An arginine sits in a loop at the binding site of this target, a MarR family transcriptional regulator from Bacillota, where the rest of the surface is largely helical. The starting design was a minibinder of 64 residues in four helices.

Target: MMNKYLAISKISKIRNEVIDYIECELRKRGIEGLVVSHGNILDILYENHRKLTMKEISEGIGRSKSTVTQLVDRLLKAGYVTKESNLEDKRYSYIVLTEKGLSIKTDFKEISQNVMKEFFKDFNEEEIEILLSLLDRVIYNFTR

Starting binder: MTIDEFLDRGGDNGRYAKVMLERARRRLEKNPGDPAAQGQYLLMLLTVLVEALNSEEFREEFFQ

The two are predicted to dock like this:
Amino acid sequence: MMNKYLAISKISKIRNEVIDYIECELRKRGIEGLVVSHGNILDILYENHRKLTMKEISEGIGRSKSTVTQLVDRLLKAGYVTKESNLEDKRYSYIVLTEKGLSIKTDFKEISQNVMKEFFKDFNEEEIEILLSLLDRVIYNFTR
Amino acid sequence: MTIDEFLDRGGDNGRYAKVMLERARRRLEKNPGDPAAQGQYLLMLLTVLVEALNSEEFREEFFQ
Repeated sequence: MMNKYLAISKISKIRNEVIDYIECELRKRGIEGLVVSHGNILDILYENHRKLTMKEISEGIGRSKSTVTQLVDRLLKAGYVTKESNLEDKRYSYIVLTEKGLSIKTDFKEISQNVMKEFFKDFNEEEIEILLSLLDRVIYNFTR
Repeated sequence: MTIDEFLDRGGDNGRYAKVMLERARRRLEKNPGDPAAQGQYLLMLLTVLVEALNSEEFREEFFQ
């Protein structure tokens, strides 16, 4: 019988390796000091007219306001976003993509493509279908 | 217990994983052949699985 602790250890290892790969790819492109959650903030800004409040970011990525504050501070210091005053309601500032923040959208898309290539390197179509089927079964076990 | 229930008990990391997987799923449904959407979904799926598998309740139920 396969040791199910091995399967769970492998899933955790795979996730860590994918994250390390993404962060290494970011560094190669000169995008240093960012983690995946910074990319998530940038991604929802790309989808939402490049402008969101802190509350909207917190809700959009499912992170607490304190966590979002830390992530946004890093993006501000690195020049990927800036704060813009809300002239109609001074209690809220907008977090807005800068030109530098817009310029790296392509880098994130390319990194995602490279992740897919590396993940399935040397797999044929049948092997990919089997893997996806088995992962679906795992997900189903947790939803039923 | 469902994955959603495991994730709801994971605090900030659990909420993040749940929200981002659903967002990635919707993006992939709209763009099923797009490698960028596929990659984002893959990463968020792995993140959800790790958070669910590392939850204290899952560990107590399935490992000890």

The binder's second helix met that arginine, target Arg63, while its third laid leucines against hydrophobic target residues. All structures and binding outcomes here are predictions, with no measurements behind them.

## Design 1: A36V

The binder was first modified through A36V, and its predicted affinity rose. Like alanine, valine in helix 3 lay against target Lys109, perhaps covering more of its hydrocarbon stem. Binder Pro35 now touched that lysine too, and binder Gln40 gained a hydrogen bond to target Asp43. The swap was kept.

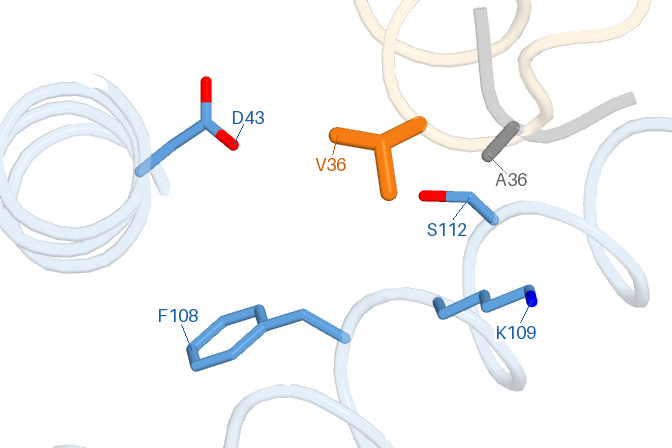
A36V near target Lys109 and Ser112, with the old side chain gray, the new one orange and target residues blue. Throughout, dashed lines are the polar contacts of just the one model drawn; the discussion ignores those that don't recur across predictions.

## Design 2: I3V/D12E/Y16K/R27E

When I3V/D12E/Y16K/R27E went into the best design so far, predicted affinity fell sharply. No reliable pose emerged, so only the old contacts offered clues. Binder Tyr16 had hydrogen-bonded to target Asn40 and rested against Arg63, where lysine could be repelled. Binder Arg27 had paired with target Asp43 and Glu47, which would probably repel glutamate. No single swap could be blamed, and all were dropped.

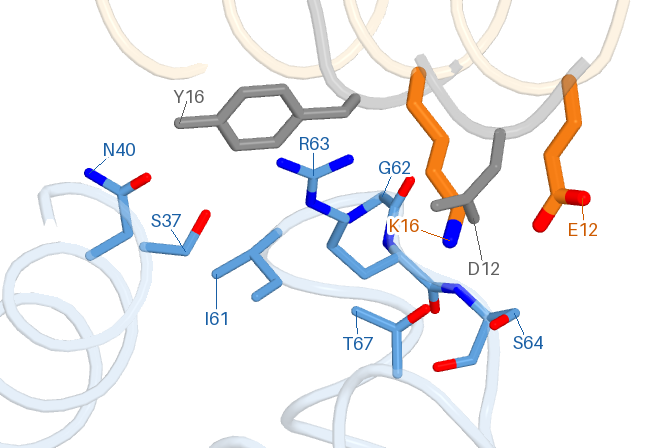
Y16K and D12E laid onto the earlier pose, near target Asn40, Arg63 and Ser64.

## Design 3: V36A/Q38V/Q40I

Modelled with the target, the V36A/Q38V/Q40I variant seemed a weaker binder, and its placement was uncertain. These helix 3 swaps undid the first gain, altered a contact with target Met116 and removed the amide that had bonded to target Asp43. Any of them might have mattered, and none was retained.

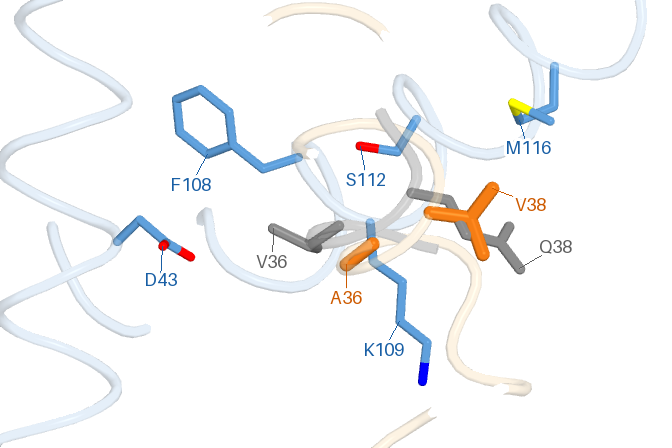
V36A and Q38V with target Asp43, Lys109 and Met116.

## Design 4: G39A

If G39A was introduced, binding was predicted to improve. Glycine had only grazed target Met116, whereas alanine settled against target Ser112, as did binder Pro35. The added methyl probably filled a small gap and may also have steadied helix 3. This became the best design so far.

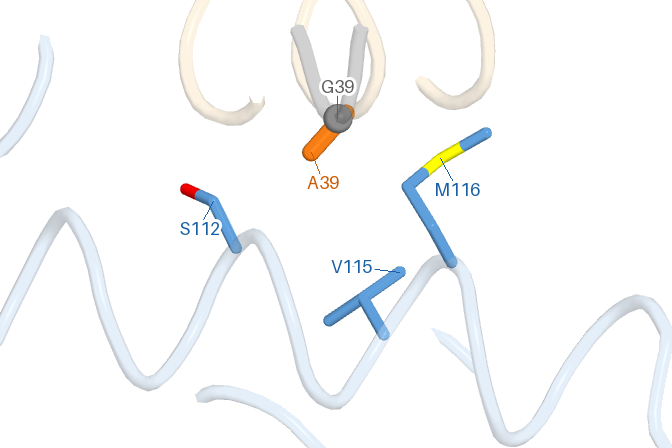
G39A beside target Ser112, Val115 and Met116.

## Design 5: Q38V

The next change came through Q38V alone, and computed affinity fell. Valine still touched target Met116, but binder Pro35 lost contact with target Ser112. A short side chain branching near the backbone may have suited this helical position less well. Glutamine stayed.

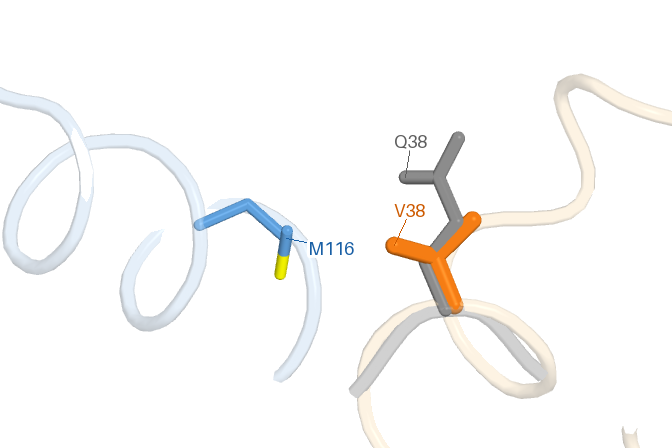
Q38V beside target Met116.

## Design 6: D12E/A52I

When D12E/A52I was put into the binder, predicted affinity held. In helix 2, glutamate gave up aspartate's salt bridge to target Arg63 but added a hydrogen bond to the side chain of target Ser64, possibly an even trade. In helix 3, isoleucine met target Phe142 as alanine had. Neither swap was adopted here.

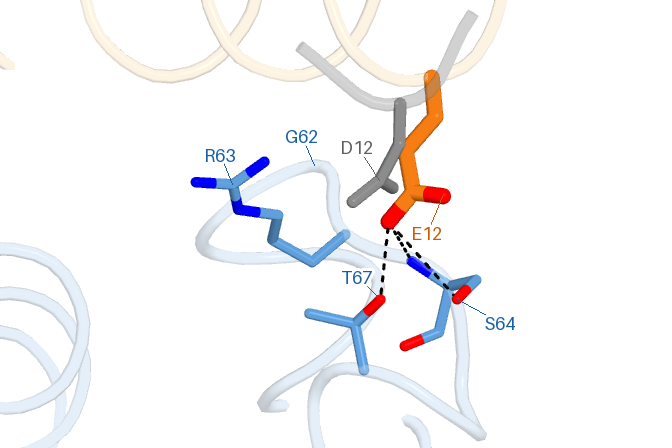
D12E among target Arg63, Ser64 and Thr67.

## Design 7: R23K/A52L/R59A

The modelled R23K/A52L/R59A variant appeared to bind about as well as the best design so far and was set aside. Lysine preserved the salt bridges to target Asp43 and Glu47, suggesting that either positive side chain could serve. Binder Leu52 maintained contact with target Phe142, and position 59 in helix 4 had no lasting partner before or after.

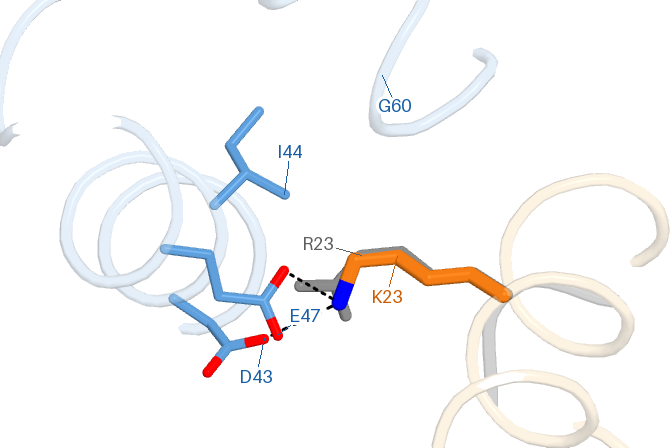
R23K with target Asp43, Ile44 and Glu47.

## Design 8: I3L

With I3L introduced, binding was expected to stay about the same. Leucine in helix 1 lost touch with target Thr143 but retained the packing and backbone hydrogen bond with target Phe142. A bond between backbones needs no particular side chain, which may explain the tolerance. The swap was not taken up.

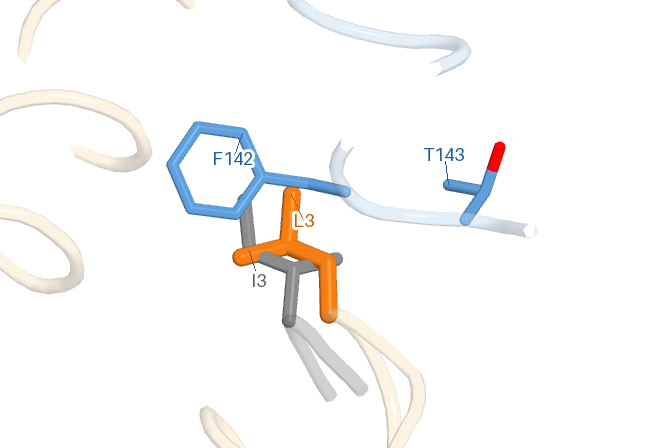
I3L beside target Phe142 and Thr143.

## Design 9: F6L/A52I/L53M

It was through F6L/A52I/L53M that the binder changed next, and its predicted affinity rose. In helix 3, Met53 kept target Ile8 and exchanged Phe142 for Ile11, while binder Ile52 stayed against target Phe142. Position 6 made no persistent contact. Flexible methionine may have fitted this hydrophobic surface better, though its effect was not isolated. All three swaps were carried forward.

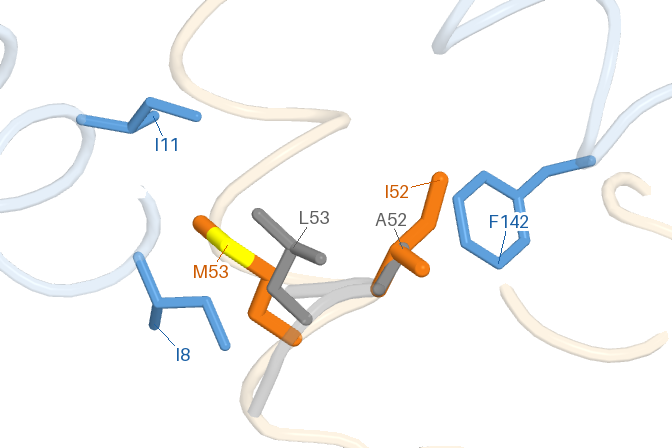
L53M and A52I with target Ile8, Ile11 and Phe142.

## Design 10: D12E

When D12E went in alone, computed affinity held steady. The salt bridge to target Arg63 disappeared again, while hydrogen bonds to the target's Ser64 backbone and Thr67 survived. That bridge therefore seemed dispensable while an acidic side chain still gripped the loop. The best design so far kept aspartate.

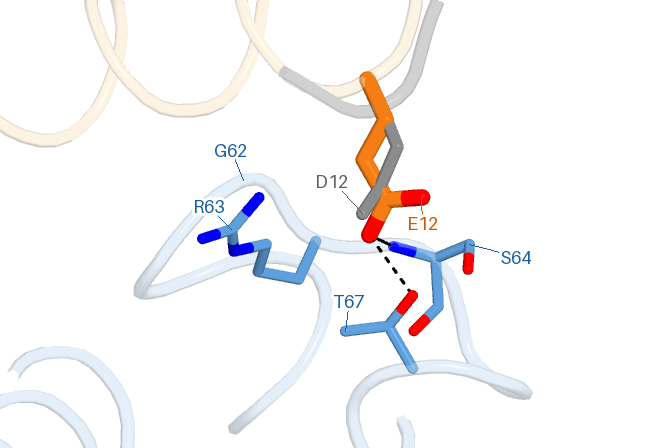
D12E near target Arg63, Ser64 and Thr67.

## Design 11: I3L/E61R

In the modelled complex, the I3L/E61R variant looked a stronger binder. Leucine now lay against target Ile139 and Thr143, without the backbone bond to Phe142. Arginine in helix 4 reached target Phe142, where glutamate had made no stable contact. Arginine can pack well on aromatic rings, but leucine's contacts had shifted too, so the credit could not be divided. Both swaps were kept.

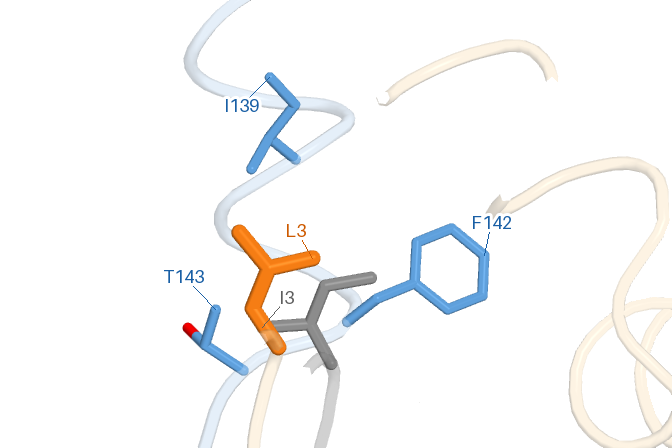
I3L with target Ile139, Phe142 and Thr143.

## Design 12: R23A/Y41D/L49I/I52R

If R23A/Y41D/L49I/I52R was introduced, binding was predicted to weaken greatly. Alanine lost arginine's salt bridge to target Asp43 and its packing against Ile44. Binder Ile49 kept leucine's partners, while binder Arg52 left target Ile139 and bonded to the backbone of Phe142. Aspartate replaced a tyrosine that had brushed target Asp136. Lost charge pairing and poorer hydrophobic packing were both plausible causes, and the set was discarded.

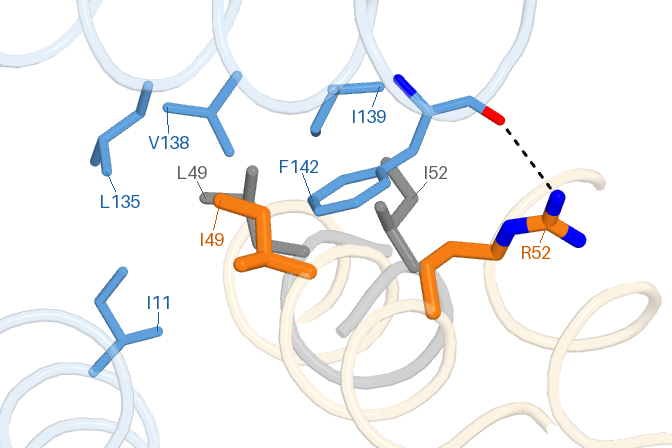
L49I and I52R among target Ile11, Leu135, Ile139 and Phe142.

## Design 13: D12E/N13D

The binder was then altered through D12E/N13D, and its predicted affinity stayed level. Binder Asp13 took over the salt bridge to target Arg63, while binder Glu12 bonded to target Ser64 and Thr67. Some packing against target Asn40 and Ile139 was lost, perhaps offsetting any benefit. The best design so far was unchanged.

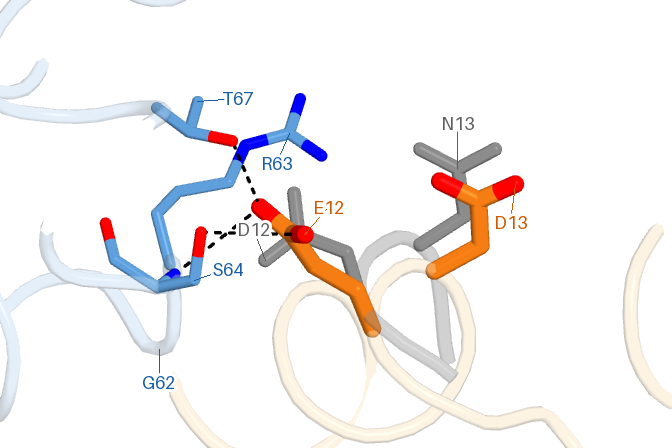
D12E and N13D around target Arg63, Ser64 and Thr67.

## Design 14: D12L/R15H/F63A

Putting D12L/R15H/F63A into the binder lowered predicted affinity steeply. Leucine lost all of aspartate's contacts with target Arg63, Ser64 and Thr67, and binder Asn13 and Tyr16 also lost hydrogen bonds to the loop. Histidine still touched target Gly62, but alanine in helix 4 no longer reached target Tyr5. Either the loosened loop or the missing aromatic contact could have contributed. The swaps were rejected.

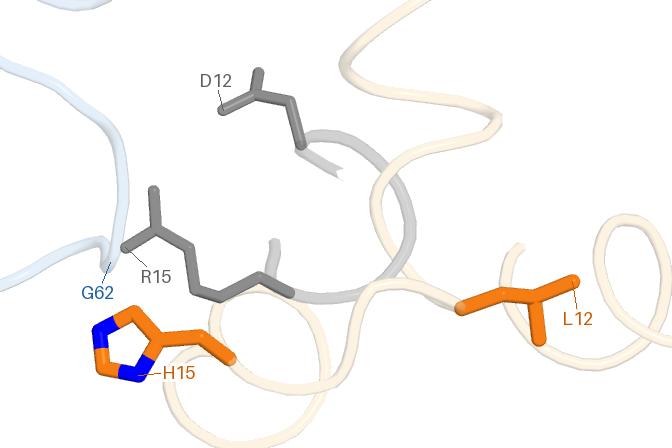
D12L and R15H near target Gly62, with the old binder laid onto the new pose.

## Design 15: G10Q/D12E/N13D/L21Y

The G10Q/D12E/N13D/L21Y variant, modelled on the target, seemed to bind more strongly and was carried forward. The acidic pair repeated its contacts from design 13, where it had brought no gain, pointing to the other swaps or to the combination. Yet binder Gln10 had no consistent partner, and binder Tyr21 only skimmed target Asp136 and Ile139. The contacts left the improvement unexplained.

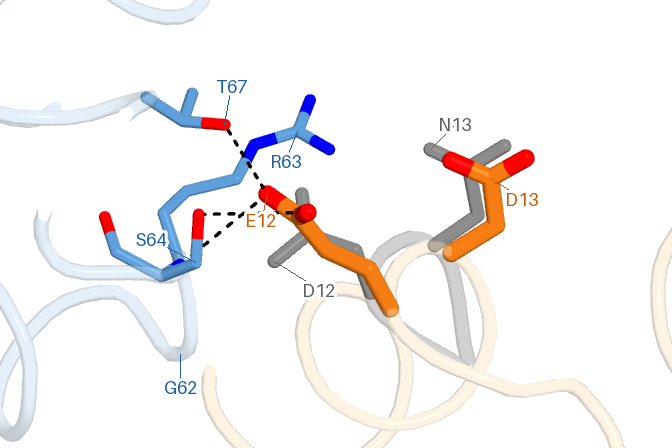
D12E and N13D beside target Gly62, Arg63, Ser64 and Thr67.

## Design 16: Q38G/A39H/L43I

Once Q38G/A39H/L43I was introduced, binding was expected to weaken. Glycine scarcely reached target Met116, and binder Leu42 lost that contact too. Histidine added a hydrogen bond to target Ser112, while isoleucine traded target Ile19 and Val36 for Ile22. Poorer cover of the methionine, or a less stable helix 3, may have outweighed the new bond. These swaps were not kept.

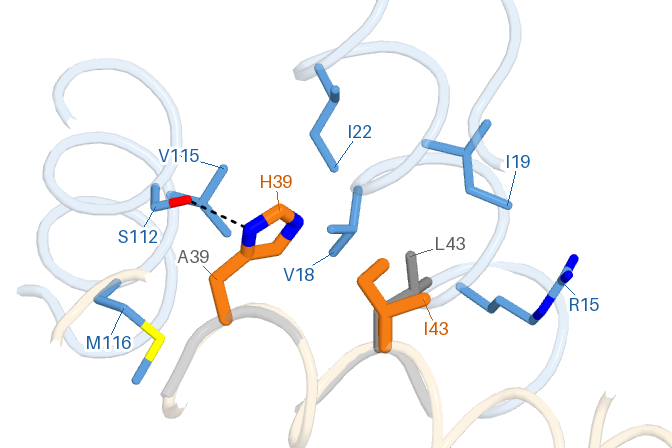
A39H and L43I among target Val18, Ile22, Ser112 and Met116.

## The best design

Design 15 was the best overall, predicted to bind far better than the start. It carried I3L/F6L/G10Q/D12E/N13D/L21Y/A36V/G39A/A52I/L53M/E61R.

Final binder: MTLDELLDRQGEDGRYAKVMYERARRRLEKNPGDPVAQAQYLLMLLTVLVEIMNSEEFRERFFQ

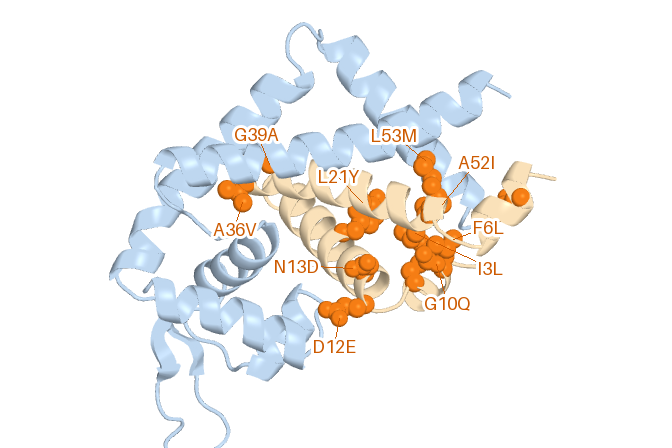
The final complex, with the target pale blue, the binder pale orange and side chains that differ from the start as orange spheres.

## What this target wants

The predictions favored a hydrophobic face on binder helix 3, with leucines at 42, 43, 45, 46 and 49 against the target's helices. Valine at 36 and alanine at 39 each helped alone, and glutamine outperformed valine at 38. Binder Leu3, Ile52, Met53 and Arg61 arrived in successful combinations, covering target Ile8, Ile11, Ile139, Phe142 and Thr143, while the phenylalanines of helix 4 added aromatic packing.

On helix 2, the favored pattern was matched polarity: an acid at 12, asparagine or aspartate at 13 and tyrosine at 16 for the target's Arg63 loop, with positive side chains at 23 and 27 for target Asp43 and Glu47. Although the evidence came from grouped swaps, the predictions argued against removing or reversing the charges at 12, 23 and 27, placing lysine at 16 or arginine at 52, and stripping away the side chains at 38 and 63.